# A nanobody against a bacterial plasmid stabilization protein

Our target was a plasmid stabilization protein from bacteria, with this sequence: MKYNIELAQEAAADVDELFYADKKLLARILKKIESLADNPREGKALTGNHKGEFSLRVGAYRIVYELNTSGHIIFILTIKHRKHVY

The binder was a nanobody of 121 residues, which started as: EVQLLESGGGLVQPGGSLRLSCAASGFVFFIFSMSWVRQAPGKGPEWVSGITGWDIDTYYADSVKGRFTISRDNSKNTLYLQMNSLRAEDTAVYYCARTFYYGGRWIEDYRGQGTLVTVSS

Computed backbone of the complex, before any changes:
Amino acid sequence: MKYNIELAQEAAADVDELFYADKKLLARILKKIESLADNPREGKALTGNHKGEFSLRVGAYRIVYELNTSGHIIFILTIKHRKHVY
Amino acid sequence: EVQLLESGGGLVQPGGSLRLSCAASGFVFFIFSMSWVRQAPGKGPEWVSGITGWDIDTYYADSVKGRFTISRDNSKNTLYLQMNSLRAEDTAVYYCARTFYYGGRWIEDYRGQGTLVTVSS
């Protein structure tokens, strides 16, 4: 069953920023996010204070997300340059 | 800058139909959830309908289920609301909104200027 993708407000702001800064990079990031609908556990599971969250890389950026397995929801939390993520 | 521009409002008789459009620009339209919100004279805003990005699921307030249909055309960056079987209580300014769906709630961050729908004999 295919997962639905939702954006947290911080991730939405990150997308809006990339839209104006680097549309080609944003397109690659969005394509990678779309692949999660068919493979929601593709990202690296995070530990410690971020247990329950996953990380997925696109170039120098990391996509952080969580899964609601009962609701089949992928919740995109942030999309930030690796220097600004955990 | 995010811009949302509604059109298609007007005066219609009870039982009639209208189709609202919302032209979106300044953001990646297809990934964002969108909603229609209405505000009747002297009342607070009321969420009417929502449509998700990517996976295209639709949701409706009980007051409009079976009469209204939300849709989007991602190739045209346009959100639609088909309103059928209109009633006097549907009279309101209708706003297009960019929204997020959190734990059963719709949270908006941008709203258009609105388009007036008047249902009157």

The site took in the target's strand from N4 to L7, neighbouring strand residues such as I73 and F75, and a helical surface that included A12, D16, F19, L30 and E34. I'll number each chain sequentially, without an antibody scheme.

Every structure and outcome here was computed; nothing was measured at the bench. Each step made one or more replacements in the parent sequence, meaning the best design up to that point, and was compared with it.

## The binding loops across the site

We began with F30K/W54Q, in the binder's CDR1 and CDR2, which left predicted binding about as it was. F30 had only grazed the target, whereas K30 formed a salt bridge with its E34. W54 had lain against target I5, L7, L30, I33 and E34, and Q54 kept only E34. Binder S33 and Y101 gained hydrogen bonds to target E6. Polar gains may have offset the lost packing, and the parent sequence stayed.

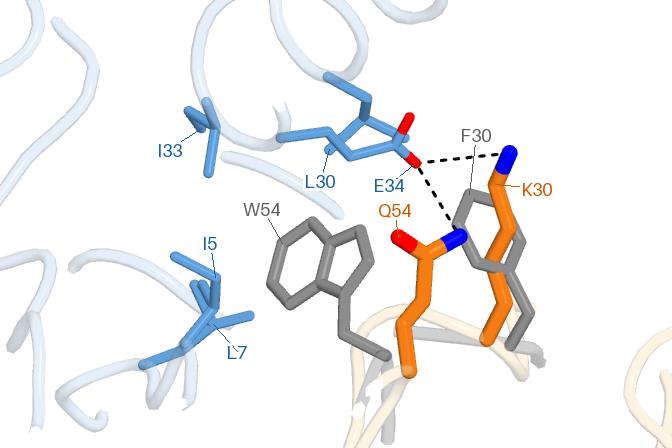
W54Q and F30K near target I5, L7, L30, I33 and E34, with old side chains gray, new ones orange and target residues blue. Here and below, any dashes link polar atoms that lie close in one sampled model; the text follows the consensus of the predictions, so the two can differ.

Now, when it came to G53R/Y102H, in CDR2 and CDR3, predicted binding got worse. Like the glycine, R53 hardly reached the target. H102 still met target F75 but lost the tyrosine's hydrogen bond to the Q9 backbone, and binder W54 came off target L7. Either replacement could have been responsible.

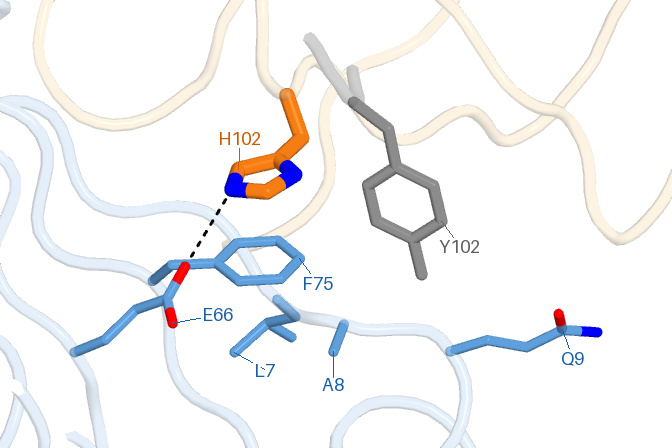
Y102H with target L7, A8, Q9, E66 and F75.

For F100E, in CDR3, the predicted outcome was a large loss of affinity. The phenylalanine had rested against target Q9 and A12, and the variant could not be placed reliably on the target. A carboxylate was probably a poor substitute where a nonpolar ring had been sheltered.

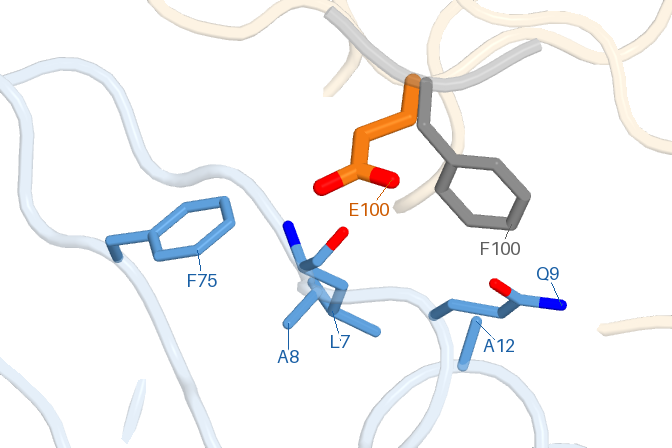
F100E with target L7, A8, Q9, A12 and F75.

D57Y/R98H, in the binder's CDR2 and CDR3, greatly weakened predicted binding. D57 had merely brushed target N4, while R98 had made a salt bridge with target D16. No dependable arrangement emerged for the variant. I would suspect the arginine's removal, though this pair alone could not establish that.

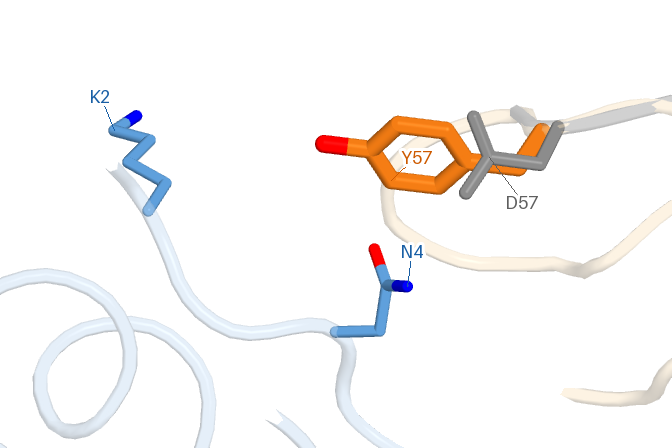
D57Y beside target K2 and N4.

## CDR2 at the target's strand, and CDR3 opposite its D16

With D55N, in CDR2, predicted binding got better, and this became the parent sequence. Both side chains sat against target N4, so the contacts did not explain the gain. Chemically, the replacement removed a negative charge while keeping nearly the same shape.

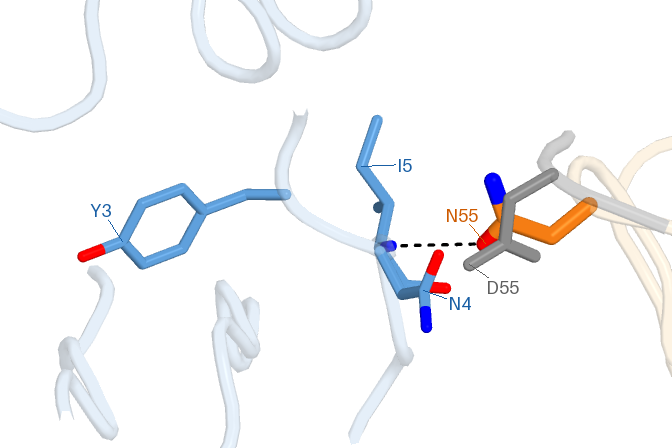
D55N beside target Y3, N4 and I5.

Next came R98Y, in CDR3, and the prediction was a large loss of affinity. The complex was too uncertain to read new contacts from. Tyrosine has no positive charge to offer target D16, so the loss of the arginine's salt bridge was a likely cause.

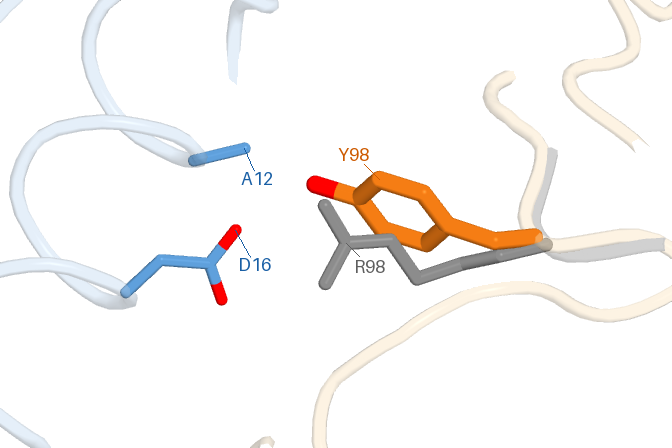
R98Y laid onto the earlier design's pose, with target A12 and D16.

F30R/W54T, in CDR1 and CDR2, strengthened predicted binding, and both were carried forward. R30 turned a marginal contact into a salt bridge with target E34. T54 gave up the tryptophan's broad packing and its hydrogen bond to E34, but lay against target I5 and hydrogen-bonded to its backbone.

Around them, binder I31 traded target V15 and L30 for I5 and E34, and binder S33 bonded to target E6. Remember that F30K/W54Q had also made the salt bridge, without a predicted gain. That hinted at the value of a small side chain reaching the strand's backbone, but neither replacement was tested alone.

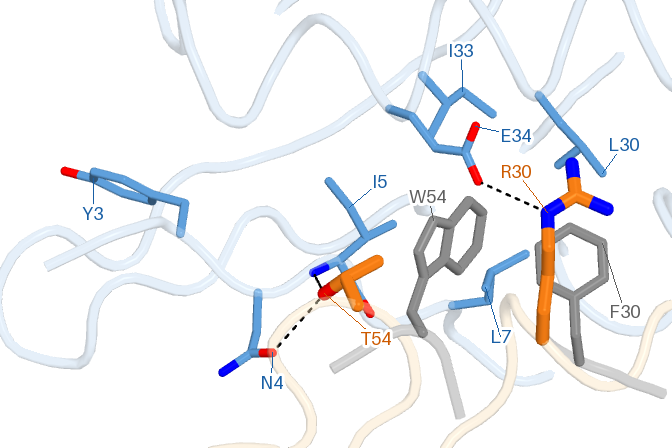
W54T and F30R with target residues including I5, L7, L30 and E34.

When it came to R98N, back in CDR3, predicted binding got far worse, and the binder had no trustworthy placement. Asparagine can form hydrogen bonds, but it is short and neutral. Pairing with target D16 apparently took arginine's reach, its charge, or both.

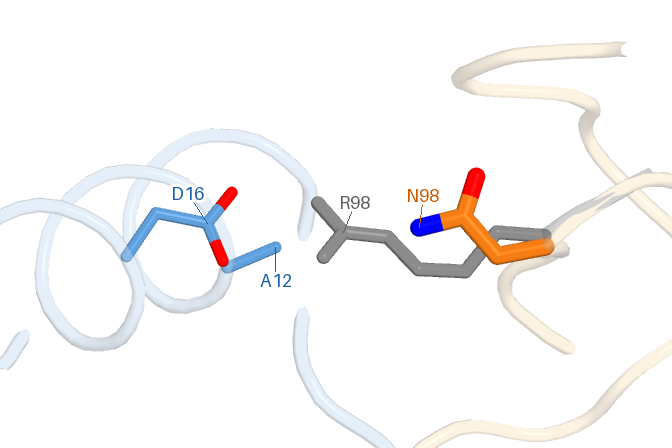
R98N laid onto the earlier design's pose, with target A12 and D16.

For T54S, in CDR2, the predicted outcome was a loss of affinity. Serine kept the contacts with target I5 and even added a hydrogen bond to N4, yet binder I31 lost its packing against target I5 and E34. Threonine's extra methyl group may have helped hold the neighbouring loops in place.

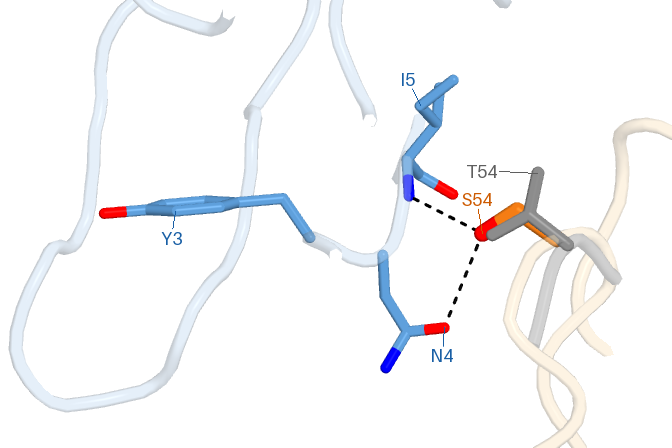
T54S beside target Y3, N4 and I5.

## CDR1 and CDR3 on the nonpolar surfaces

I31Y, in the binder's CDR1, sharply weakened predicted binding. Isoleucine had fitted among target I5, L7 and E34, and with tyrosine no credible complex formed in the model. This space between strand and helix was plausibly too tight for a ring with a polar tip.

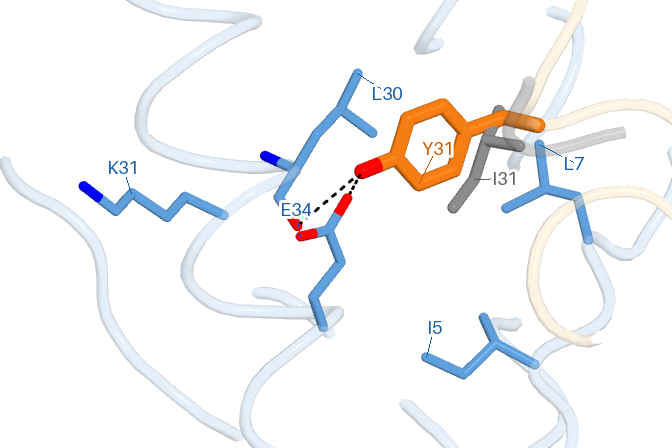
I31Y with target I5, L7, L30, K31 and E34.

As for F100D, in CDR3, predicted binding got much worse. In this parent sequence the ring had covered target L7, Q9 and F75, while the variant's position remained unresolved. Both acidic replacements had now fared badly, which suggested a high cost for putting negative charge on this largely nonpolar patch.

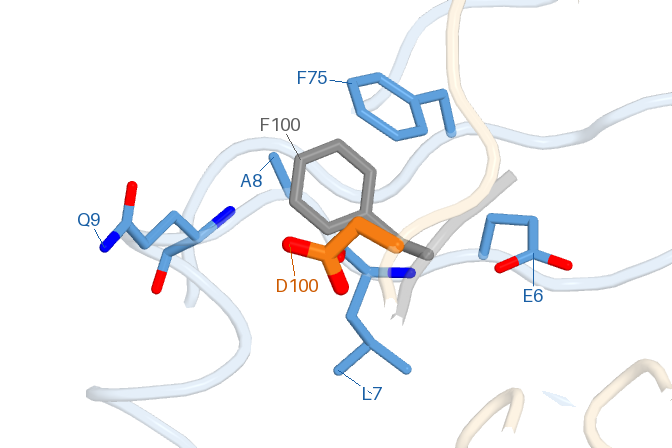
F100D laid onto the earlier design's pose, with target E6, L7, A8, Q9 and F75.

For V28Y/Y101D, in CDR1 and CDR3, the prediction was lower affinity. Y28 kept target L30 but exchanged F19 for L26. D101 kept the backbone hydrogen bond to target E6, lost the packing against I73, and brought its own negative charge close to E6. Repulsion was a reasonable suspect, though contacts also shifted at binder I31, F100 and Y102, and the two replacements could not be separated.

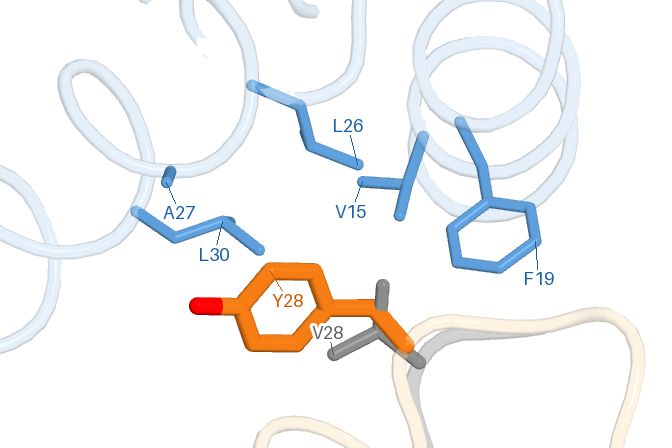
V28Y with target V15, F19, L26, A27 and L30.

Y102V, in CDR3, weakened modelled binding severely. Valine still touched target F75, but the tyrosine's hydrogen bond to target E66 was gone, and binder F100 slipped off target Q9. Nonpolar contact alone seemed insufficient here; the ring's breadth or its hydroxyl probably mattered too.

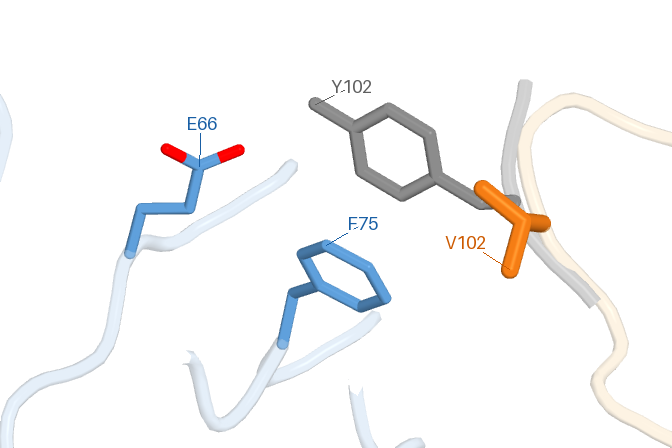
Y102V beside target E66 and F75.

Now, with I31L, in CDR1, predicted binding got worse. Leucine kept target L7 but met V15 and L30 in place of I5 and E34, while binder F32 lost target V15. These two side chains are the same size, so the position of the branch probably made the difference.

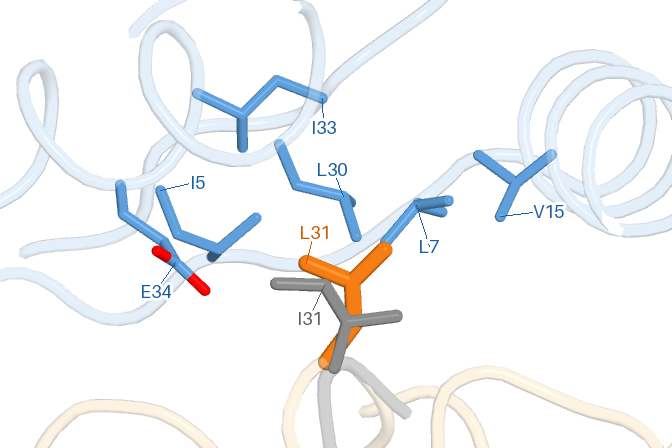
I31L with target I5, L7, V15, L30, I33 and E34.

## Around the target's first strand and adjoining helices

For D109H, in CDR3, the predicted outcome was a large gain of affinity, and it entered the parent sequence. Aspartate had scarcely reached target A12. Histidine settled against Q9 and A12 and hydrogen-bonded to the target's L7 backbone, although binder F100 lost Q9. A ring that could both pack and bond seemed well suited to this junction of strand and helix.

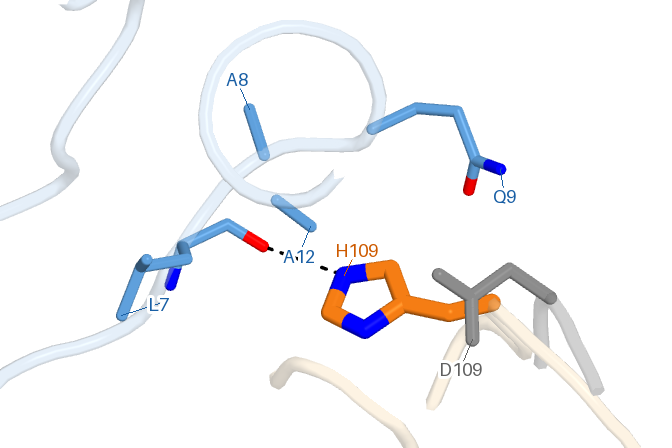
D109H with target L7, A8, Q9 and A12.

S33N, in the binder's CDR1, greatly weakened predicted binding. Serine and asparagine each hydrogen-bonded to target E6, so the contacts offered no explanation. The larger amide may have fitted awkwardly, but that is conjecture.

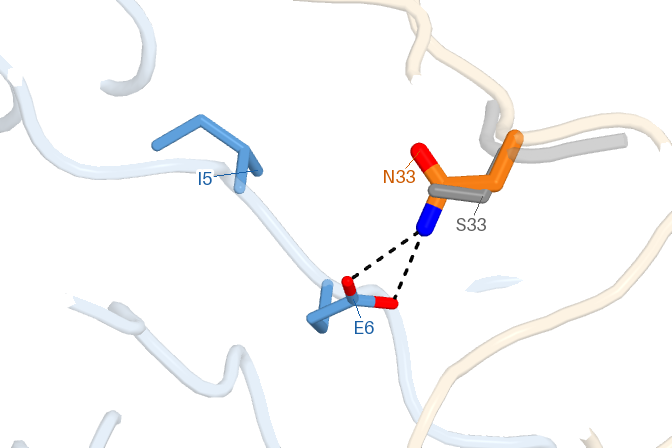
S33N beside target I5 and E6.

When it came to F100P, in CDR3, predicted binding got worse. Phenylalanine had leaned on target L7 and A8, whereas proline only skimmed E6 and L7. Binder Y101 lost target I73, and H109 lost both its bond to target L7 and its packing on A12. New hydrogen bonds elsewhere did not compensate, perhaps because proline had distorted the loop.

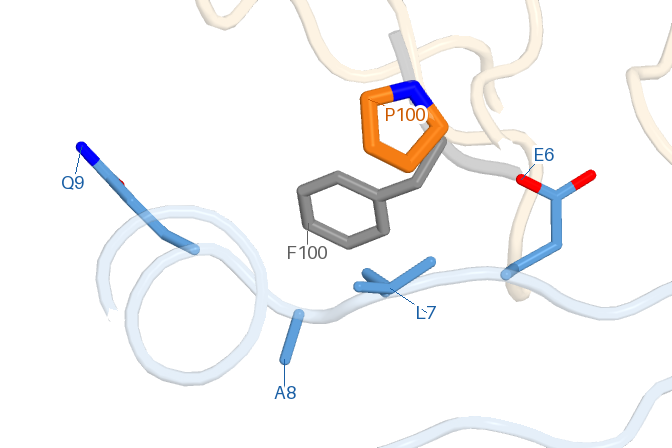
F100P with target E6, L7, A8 and Q9.

For N55T, in CDR2, the prediction was essentially no change in affinity, and the parent sequence kept N55. Threonine still packed against and bonded to target N4, but gave up the asparagine's contacts with K2. Binder T52 and D57 also lost their hydrogen bonds to N4, so this polar network seemed fairly forgiving.

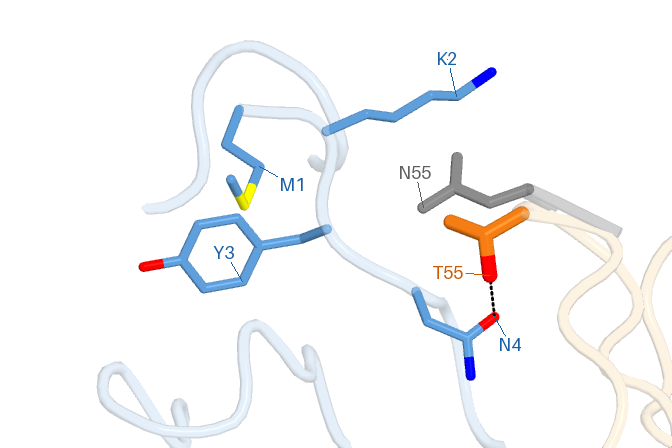
N55T with target M1, K2, Y3 and N4.

I31E, in CDR1, weakened predicted binding by a wide margin. Isoleucine had sat against target I5 and E34. With glutamate the binder adopted a different pose, leaving E31 in only faint contact with target F19 and Y20. An acid was presumably unwelcome between a nonpolar side chain and another acid.

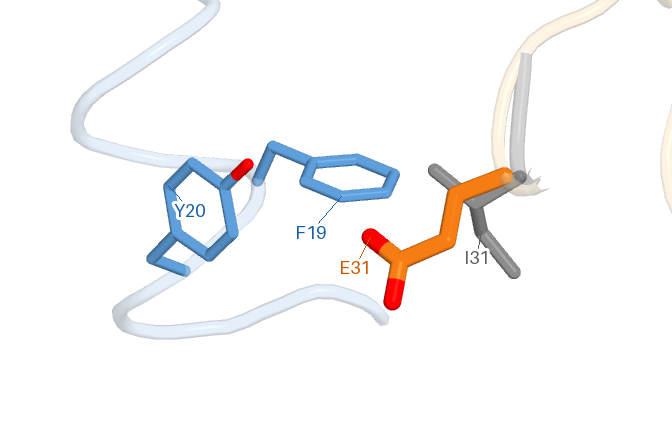
I31E with the old binder laid onto the new pose, near target F19 and Y20.

## The interface as a whole

The best design of the series carried F30R/W54T/D55N/D109H. Its predicted binding was far better than the start's, and its interface was modelled with confidence.

Here is its sequence: EVQLLESGGGLVQPGGSLRLSCAASGFVFRIFSMSWVRQAPGKGPEWVSGITGTNIDTYYADSVKGRFTISRDNSKNTLYLQMNSLRAEDTAVYYCARTFYYGGRWIEHYRGQGTLVTVSS

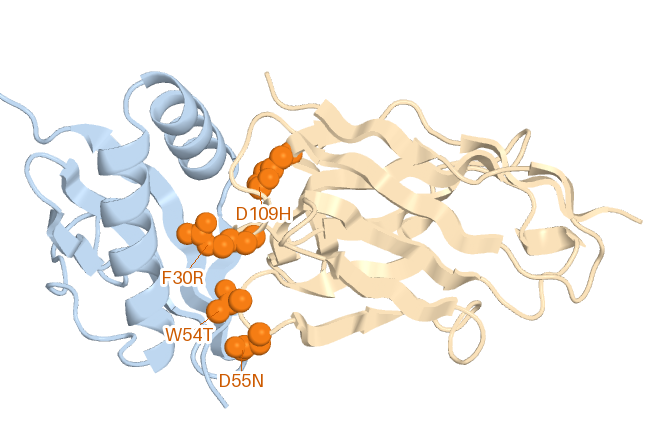
The whole final complex, with the target pale blue, the binder pale orange and side chains that differ from the start as orange spheres.

So what did this target want from a binder? Along its first strand and the adjoining helix, the predictions favored side chains that reached its backbone: histidine at binder position 109, and threonine at 54, which did better than serine. They preferred serine to asparagine at 33, facing target E6, and a neutral polar residue, asparagine or threonine, at 55.

Opposite the acidic helix residues, they favored arginine at 98 for target D16. Arginine at 30 paired with target E34, though its own contribution was never isolated. On the nonpolar surfaces, they favored branched isoleucine at binder position 31, aromatic phenylalanine at 100, and tyrosine at 102 against target F75.

The things to avoid, on these predictions, were acids at binder positions 31 and 100, and possibly 101; a bulkier or differently branched residue at 31; proline at 100; valine at 102; and giving up the arginine at 98.